Researcher: The target is an antitoxin VbhA domain-containing protein from Xanthomonadaceae: MKQGSTHSPLPLDEQEAQLRHAHVESWIADQHAAGFGVDQHMANALDAYLEGAVALPELLTELRRPYLQ

The starting antibody Fv is: VH: QVQLVQSGAEVKKPGASVKVSCKASGYTDTNSSDNWVRQATGQGLEWMGGMPLYNGETGYAQKFQGRVTMTTNTAISTAYMELSSLRSEDTAVYYCVRMRRRVSQSGWTYWLDPWGQGTLVTVSS VL: QSVLTQPPSASGTPGQRVTISCSGSSSNIGGHDVSWYQQLPGTAPKLLIYSNDERPSGVPDRFSGSKSGTSASLAIGGLQSEDEADYYCAAKDSSDDTGVVFGGGTRLTVL

Folding the sequences together gives this model.
């Protein structure tokens, strides 16, 4: 039932779509609770994950992209 | 790119129920939800409830809790809104509308697009 | 009684710039983005502005939006007779009672 299609634009099944939406909602809530925003790069990656274009490992890599401090 | 086409006008008596349909055509993204908004003649817009496409979990405006039921038949891309125990003040144009969202710096940003053409429901004795 | 407050009417002459205000609270406009809708007589509302200031394809650039604090504003520059319509603002509301709240609408007359 679950489909781990990396880089595929194909429609997600209902359970996978629910899981991805829950992941993104939780991540955004955690960022806000910690006082952080979501930059455009992160927003684009999260939207791509929701649409099924990227898998979770790729999303996590994009979300951890370092910034110069 | 999505178009919404609603069922035709209805005339109902007080105490009856009405079920309005809304058929979607074109591409649909799971970040959207089926929503219903009504407008009495010469009045403003009133949100009734919504159902996200990805999980189907309805949320109804408090004013309509207990009288409204929103359902879908995904096989034919059709959403339904049923309003029971009709009264004369339920006379209105009922719109189906897609609420879309995307991730933004503020978390989520939402908007209503597209709108169906509207369905006039007249409740009179 | 709308949750978001708009003036009930506005007017201008062709070529003028008109603004329409939308006032809310911290539970709606203060924490959520605003969208605006144009409703011509006898038609369904149509998206005009989303995400506070973005225009969908097909909406002229003389329409613009802004948000500050718990208030939002729609500006219409170069006013034209076809702009005569009702205008509604909307936002999500984080209170448990509602999902989307609308302004009461503003009837714009082009003189």
């Amino acid at each position: 039932m679950k489909q781990g299609s990396t880089h595929s634009p194909l429609p997600l099944d209902e359970q996978e779509a629910q899981l991805r939406h829950a992941h993104v909602e939780s991540w955004i809530a955690d960022q806000h609770a910690a006082g952080f925003g979501v930059d455009q790069h992160m927003a684009n990656a999260l939207d791509a994950y929701l649409e099924g274009a990227v898998a979770l490992p790729e999303l996590l890599t994009e979300l951890r992209r370092p910034y110069l401090q | 790119q999505v178009q919404l086409v609603q069922s035709g006008a209805e005339v109902k008596k007080p105490g009856a129920s009405v079920k309005v349909s809304c058929k979607a055509s074109g591409y649909t993204d799971t970040n959207s939800s089926d929503n219903w908004v009504r407008q009495a003649t010469g009045q403003g817009l009133e949100w009734m409830g919504g159902m996200p496409l990805y999980n189907g979990e309805t949320g109804y405006a408090q004013k309509f809790q207990g009288r409204v039921t929103m359902t879908t038949n995904t096989a034919i891309s059709t959403a339904y809104m049923e309003l029971s125990s009709l009264r004369s003040e339920d006379t209105a144009v009922y719109y189906c509308v897609r609420m879309r969202r995307r991730v933004s710096q503020s978390g989520w940003t939402y908007w209503l697009d597209p709108w169906g053409q509207g369905t006039l429901v007249t409740v009179s004795s | 009684q709308s949750v978001l407050t708009q003036p009930p009417s506005a007017s201008g002459t062709p070529g003028q710039r008109v603004t329409i205000s939308c006032s809310g609270s911290s539970s709606n406009i203060g924490g959520h983005d605003v969208s605006w809708y144009q409703q011509l007589p006898g038609t369904a509302p149509k998206l005009l502005i989303y995400s506070n200031d973005e225009r969908p394809s097909g909406v002229p650039d003389r329409f613009s939006g802004s948000k500050s604090g718990t208030s939002a504003s729609l500006a219409i520059g170069g006013l034209q007779s076809e702009d005569e319509a009702d205008y509604y603002c909307a936002a999500k509301d984080s209170s448990d009672d509602t999902g989307v709240v609308f302004g009461g609408g503003t009837r714009l007359t082009v003189l």

How does it sit?

Modeller: All structures and binding effects here are computed, not measured. Numbering runs sequentially along each chain, and residues marked VH or VL are the antibody's.

VH binds a mostly helical surface. In CDR-H3, VH Val103 and Trp108 lie against a hydrophobic patch formed by target Val24, Ile28, Ala43, Leu46 and Leu50. VH Arg101 pairs with target Glu25, while VH Gln105 meets the target loop at Val38 and Asp39. CDR-H1 and CDR-H2 gather around target His21.

Researcher: What does VH Y54N+N55W+Q105Y with VL G99S do?

Modeller: Computed binding goes up, making this variant the incumbent. VH Asn54 gives up the tyrosine's hydrogen bond to target Glu25 but adds contact with Ala17. VH Trp55 rests on target His21, where the asparagine met Gln18. VH Tyr105 lies against target Gly37 and forms a backbone-to-backbone hydrogen bond with Val38. VH Thr30 gains hydrogen bonds to target Leu50 and Glu51, while VL position 99 makes no lasting contact either way. The new aromatic rings may help by covering more surface, but no mutation can take individual credit.

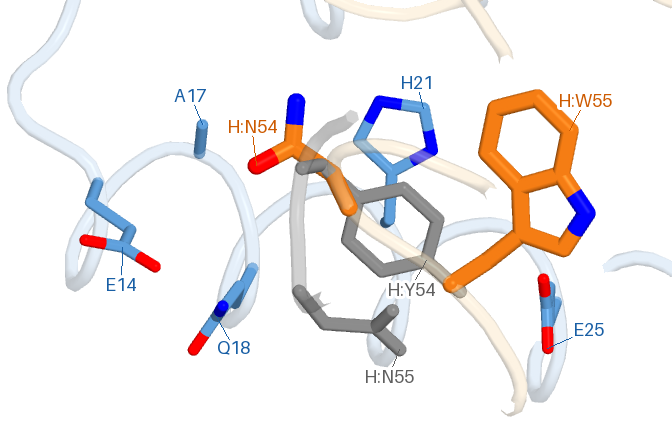
VH Y54N+N55W near target Gln18, His21 and Glu25, with old side chains gray, new ones orange and target residues blue. Here and below, any dashes link polar atoms that lie close in one sampled model; only those that persist from model to model count as bonds in the text.

Researcher: And VH D29Y on that background?

Modeller: It scores level with the incumbent, which stays. Tyrosine keeps the aspartate's contact with target Glu51 and removes a pairing of like charges. VH Asn31 and Trp108 also gain hydrogen bonds, yet none of this brings a net benefit.

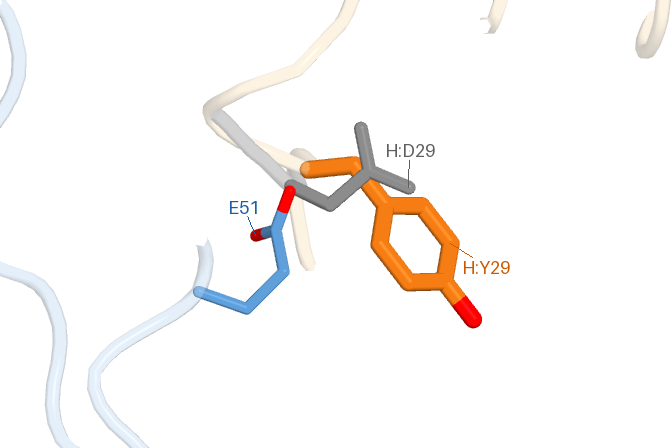
VH D29Y beside target Glu51.

Researcher: What about positive charges there, with VH Y27K+D29K?

Modeller: The predicted effect is negative. VH Lys29 touches target Glu51 without forming a salt bridge, and VH Tyr27 and Thr30 both lose hydrogen bonds to that glutamate. Those bonds may be worth more than an opposite charge nearby.

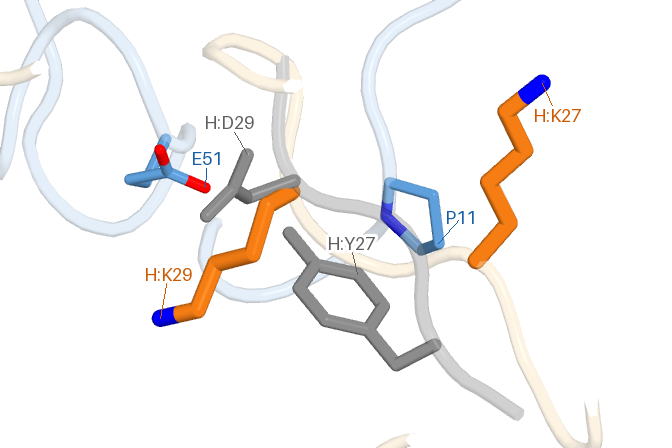
VH Y27K+D29K with target Pro11 and Glu51.

Researcher: How does VH S106Y fare?

Modeller: It scores above the incumbent and replaces it. Like the serine, the tyrosine only grazes target His32, but neighbouring VH Tyr105 now packs against target Val38. The benefit may be indirect, through a better-seated loop.

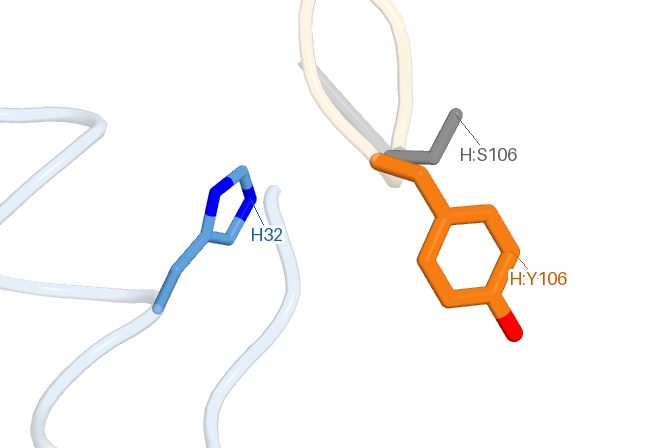
VH S106Y near target His32.

Researcher: What happens with VH Y27L+R101G?

Modeller: Computed binding goes down sharply, and no reliable pose emerges. VH Tyr27 only brushes target Pro9 and Glu51 in this incumbent, whereas VH Arg101 supplies a hydrogen bond to His21 and a salt bridge to Glu25. Glycine can make neither side-chain interaction, so that mutation is the likelier cause, though it is not isolated.

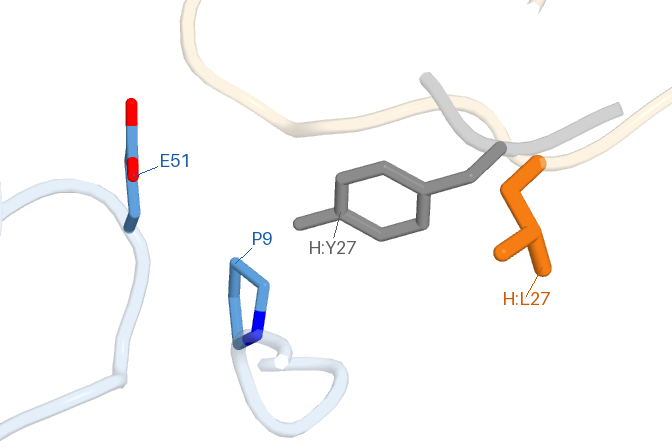
VH Y27L near target Pro9 and Glu51, laid onto the earlier design's pose.

Researcher: Suppose VH N54Y restores the original tyrosine?

Modeller: The predicted effect is neutral, so asparagine stays. Both residues touch target Ala17, Gln18 and His21, and the ring's extra reach to Glu14 adds no evident advantage. This suggests that the first variant's gain comes from its other mutations.

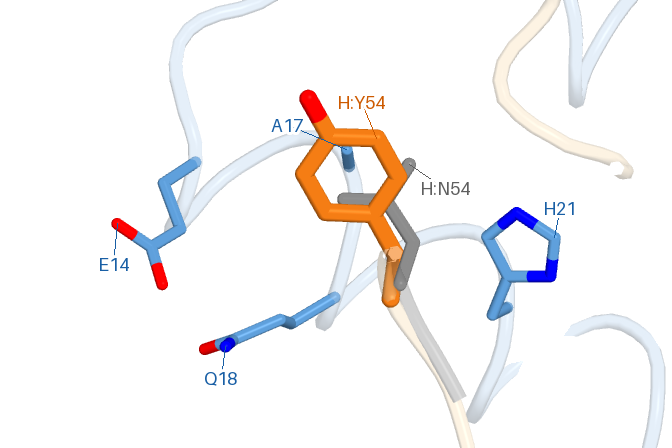
VH N54Y with target Glu14, Ala17, Gln18 and His21.

Researcher: What of VH N54R+R102N+Y105L+G107Q?

Modeller: That scores far below the incumbent, with no trustworthy placement. It alters the residues touching the target's His21 helix, Asp47 and Val38 loop all at once, and adds a side chain at VH Gly107, close to target Ile28 and His32. The blame cannot be apportioned.

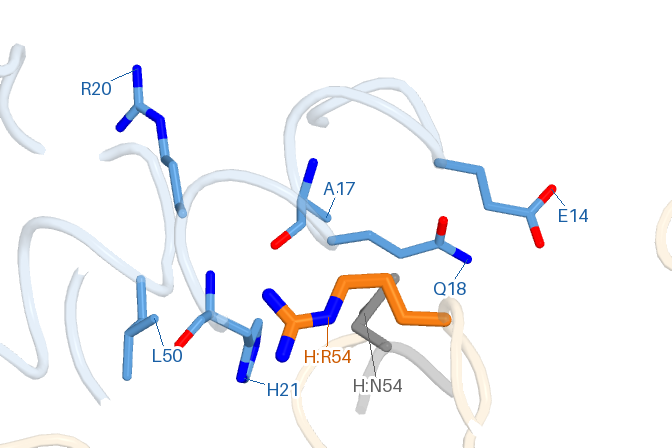
VH N54R near target Glu14, Ala17, Gln18 and His21, laid onto the earlier design's pose.

Researcher: And VH L53I+S104E?

Modeller: The predicted effect is strongly negative, leaving the pose uncertain. VH Leu53 and Ser104 only skim target Gln18 and Val38 respectively, so lost contacts explain little. Branching near the backbone might disturb CDR-H2, or the glutamate might suit this acidic surface poorly.

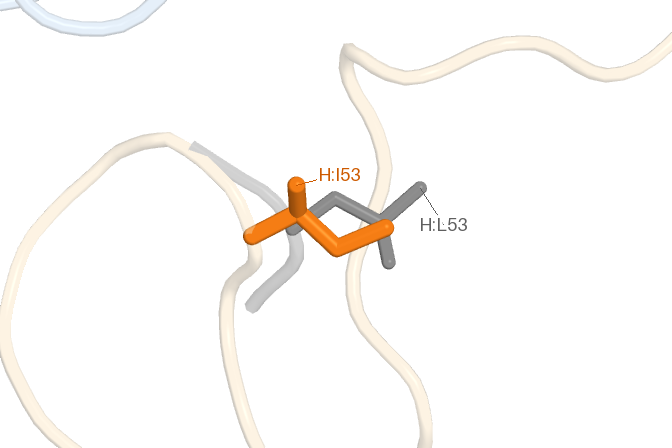
VH L53I, with no target residue close enough to draw.

Researcher: How about VH N54R+Y105N?

Modeller: Computed binding goes down a long way. VH Arg54 gains a salt bridge to target Glu14 but leaves Gln18. VH Asn105 loses the tyrosine's packing and backbone hydrogen bond, keeping just glancing contacts around the target loop. VH Thr30 also loses its bond to target His21, and VH Val103 its contact with Val38. The new salt bridge apparently cannot offset these losses.

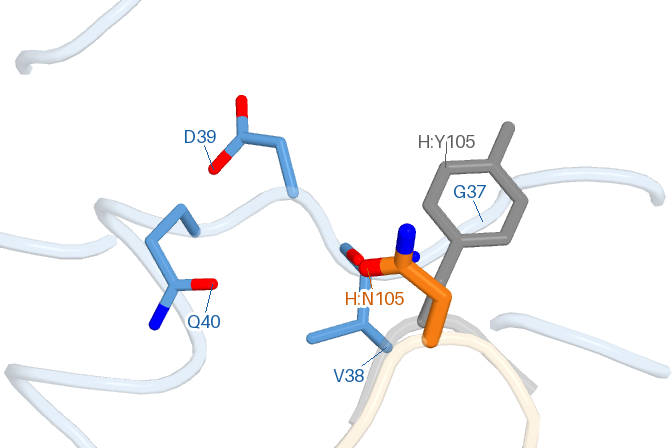
VH Y105N beside target Gly37, Val38, Asp39 and Gln40.

Researcher: What does VH Y106F+G107Y give?

Modeller: A large negative predicted effect, without a dependable pose. Both original residues lightly touch target His32, and VH Gly107 is also near Ile28. The first mutation removes only a hydroxyl, while the second puts a ring where there is no side chain. Crowding or backbone strain at VH position 107 is therefore plausible.

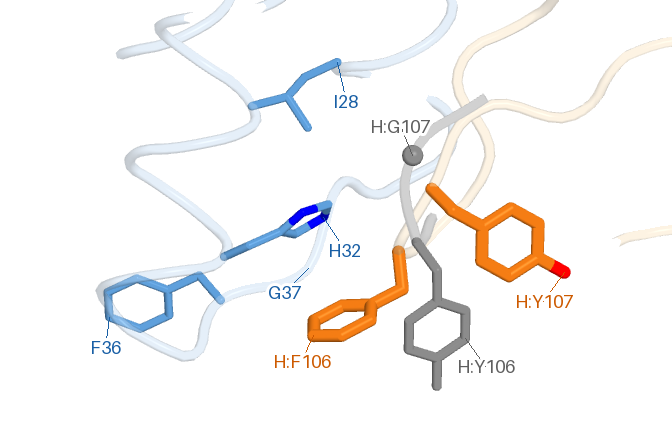
VH Y106F+G107Y with target Ile28, His32, Phe36 and Gly37.

Researcher: And VH R101V+R102L+G107E+W108M?

Modeller: This variant scores far below the incumbent and cannot be placed with confidence. It removes the salt bridge to target Glu25, the arginine against Asp47, and the broad ring covering Val24, Ile28 and Leu50, while replacing the glycine with an acid. Any of these could contribute.

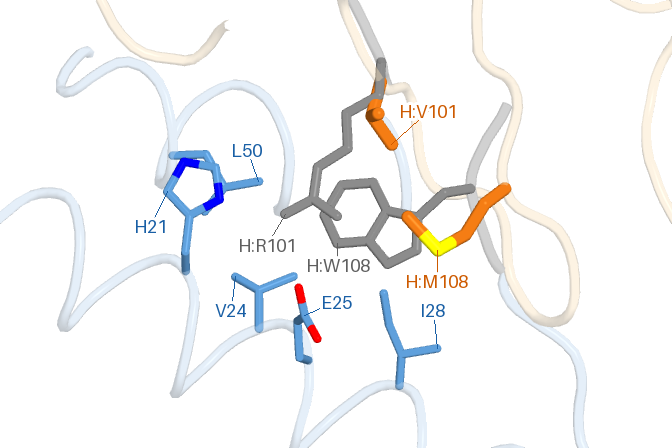
VH R101V+W108M near target His21, Val24, Glu25, Ile28 and Leu50, laid onto the earlier design's pose.

Researcher: What about VH R102Y alone?

Modeller: Computed binding goes down steeply, and the pose becomes unreliable. VH Arg102 lies against target Asp47 without a salt bridge. Its positive charge may still complement that acidic area, which tyrosine cannot do.

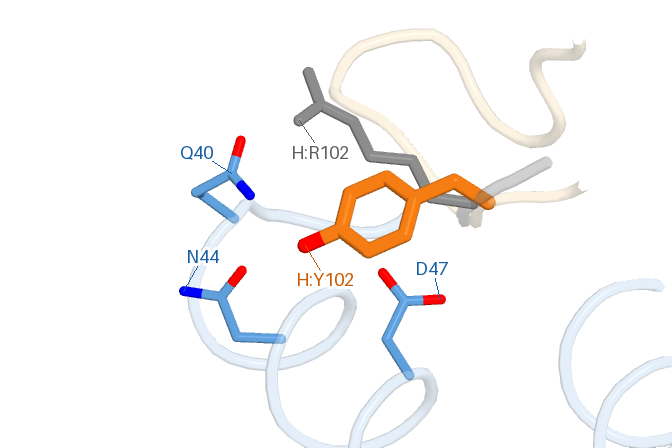
VH R102Y near target Gln40, Asn44 and Asp47, laid onto the earlier design's pose.

Researcher: And an aliphatic residue, VH R102I?

Modeller: It too scores far below the incumbent, with no credible pose. Neither a ring nor a branched hydrophobe substitutes beside target Asp47, suggesting that arginine's charge or long, flexible shape matters.

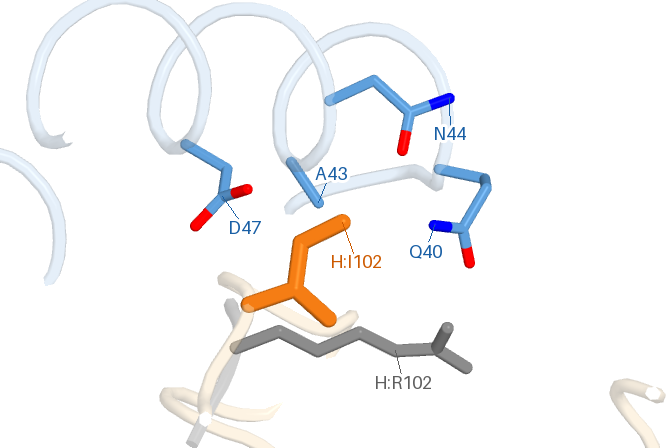
VH R102I with target Gln40, Ala43, Asn44 and Asp47.

Researcher: What is the effect of VH Y105G?

Modeller: The predicted effect is large and negative. The backbone hydrogen bond to target Val38 survives, but packing against Gly37 and Val38 disappears. VH Thr30 and Val103 also lose packing on target Ala17 and Asp47 respectively. The ring appears to help seat the wider interface, consistent with the poor results of variants carrying leucine or asparagine here.

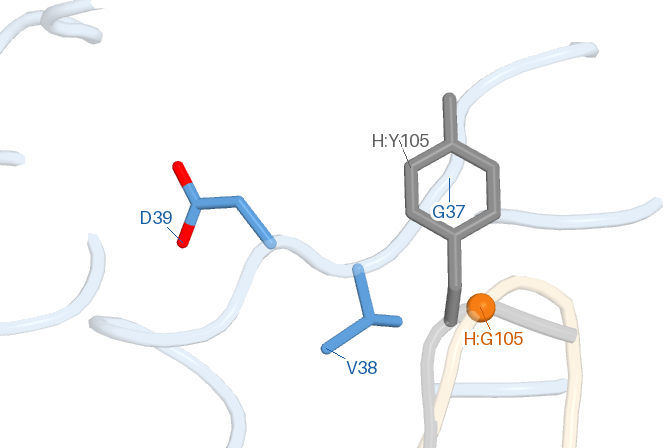
VH Y105G beside target Gly37, Val38 and Asp39.

Researcher: How does VH W55V compare?

Modeller: Computed binding goes down markedly, and no convincing pose remains. Tryptophan offers target His21 a broad, flat surface that the short valine probably cannot match.

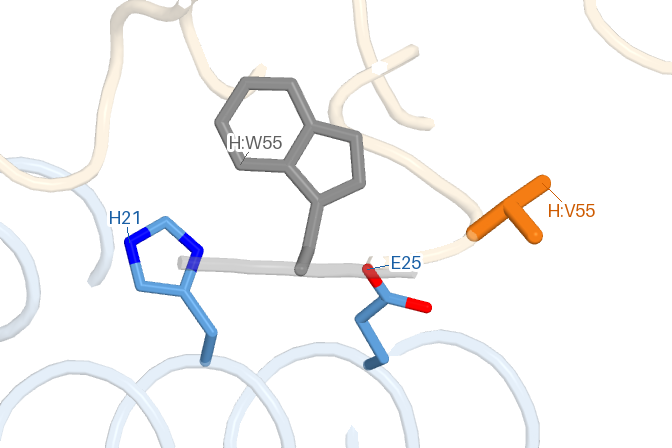
VH W55V near target His21 and Glu25, laid onto the earlier design's pose.

Researcher: What about VH R101A+G107Y?

Modeller: It scores well below the incumbent, a large drop with an unresolved pose. Alanine cannot reproduce arginine's bonds to target His21 and Glu25, and tyrosine may crowd Ile28 and His32. Neither position is changed alone in any variant, so their effects stay entangled.

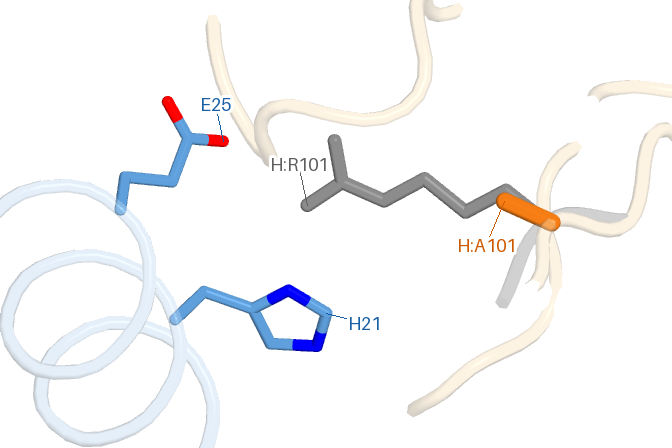
VH R101A near target His21 and Glu25, laid onto the earlier design's pose.

Researcher: And VH D29E+Y110E?

Modeller: The predicted effect is positive, and this becomes the incumbent. VH Glu29 now packs against target Glu51 despite their like charges. VH Tyr27 gains a hydrogen bond to that residue, and VH Asn31 gains contact with target His21. VH position 110 has no persistent target contact before or after. CDR-H1 may sit better, but the contacts do not reveal which mutation is responsible.

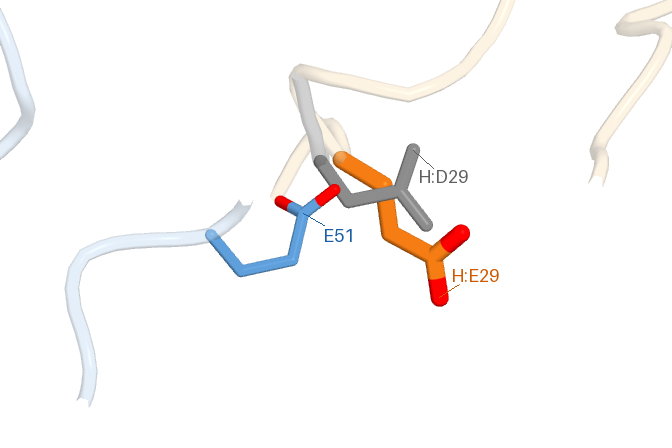
VH D29E beside target Glu51.

Researcher: Which design is best overall?

Modeller: That one, which carries VH D29E+Y54N+N55W+Q105Y+S106Y+Y110E and VL G99S. Its predicted binding is far above the start's, with a confidently modelled interface.

Its sequence is: VH: QVQLVQSGAEVKKPGASVKVSCKASGYTETNSSDNWVRQATGQGLEWMGGMPLNWGETGYAQKFQGRVTMTTNTAISTAYMELSSLRSEDTAVYYCVRMRRRVSYYGWTEWLDPWGQGTLVTVSS VL: QSVLTQPPSASGTPGQRVTISCSGSSSNIGGHDVSWYQQLPGTAPKLLIYSNDERPSGVPDRFSGSKSGTSASLAIGGLQSEDEADYYCAAKDSSDDTSVVFGGGTRLTVL

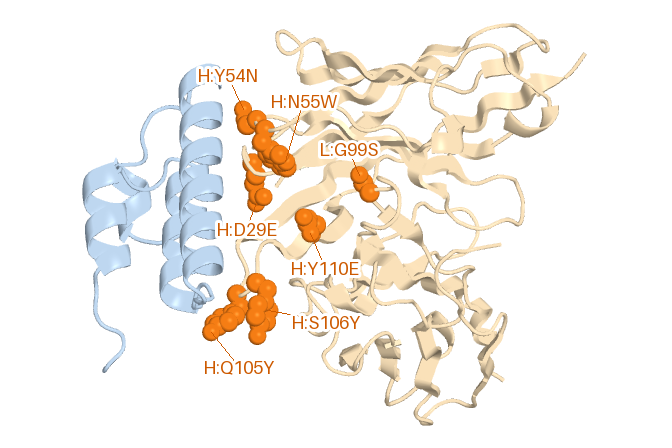
The whole final complex, with the target pale blue, the binder pale orange and side chains differing from the start as orange spheres.

Researcher: What does this target want from a binder?

Modeller: The predictions favor hydrophobic side chains at VH Val103 and Trp108 over the patch around target Ile28, flanked by VH Arg101 at Glu25 and VH Arg102 at Asp47. Of these, only Arg102 is tested alone. They also favor large aromatics, with VH Trp55 on target His21, VH Tyr105 on the Gly37 and Val38 loop, and VH Tyr106 beside it. VH Tyr27, Thr30 and Asn31 supply hydrogen bonds to target Glu51, while VH positions 29 and 54 allow some variety.

The predictions argue against shrinking VH Trp55 or Tyr105, replacing either arginine with an uncharged residue and, more tentatively, enlarging VH Gly107. Nor is adding positive charge enough on this acidic surface, since the variants that do so lose existing contacts and score lower.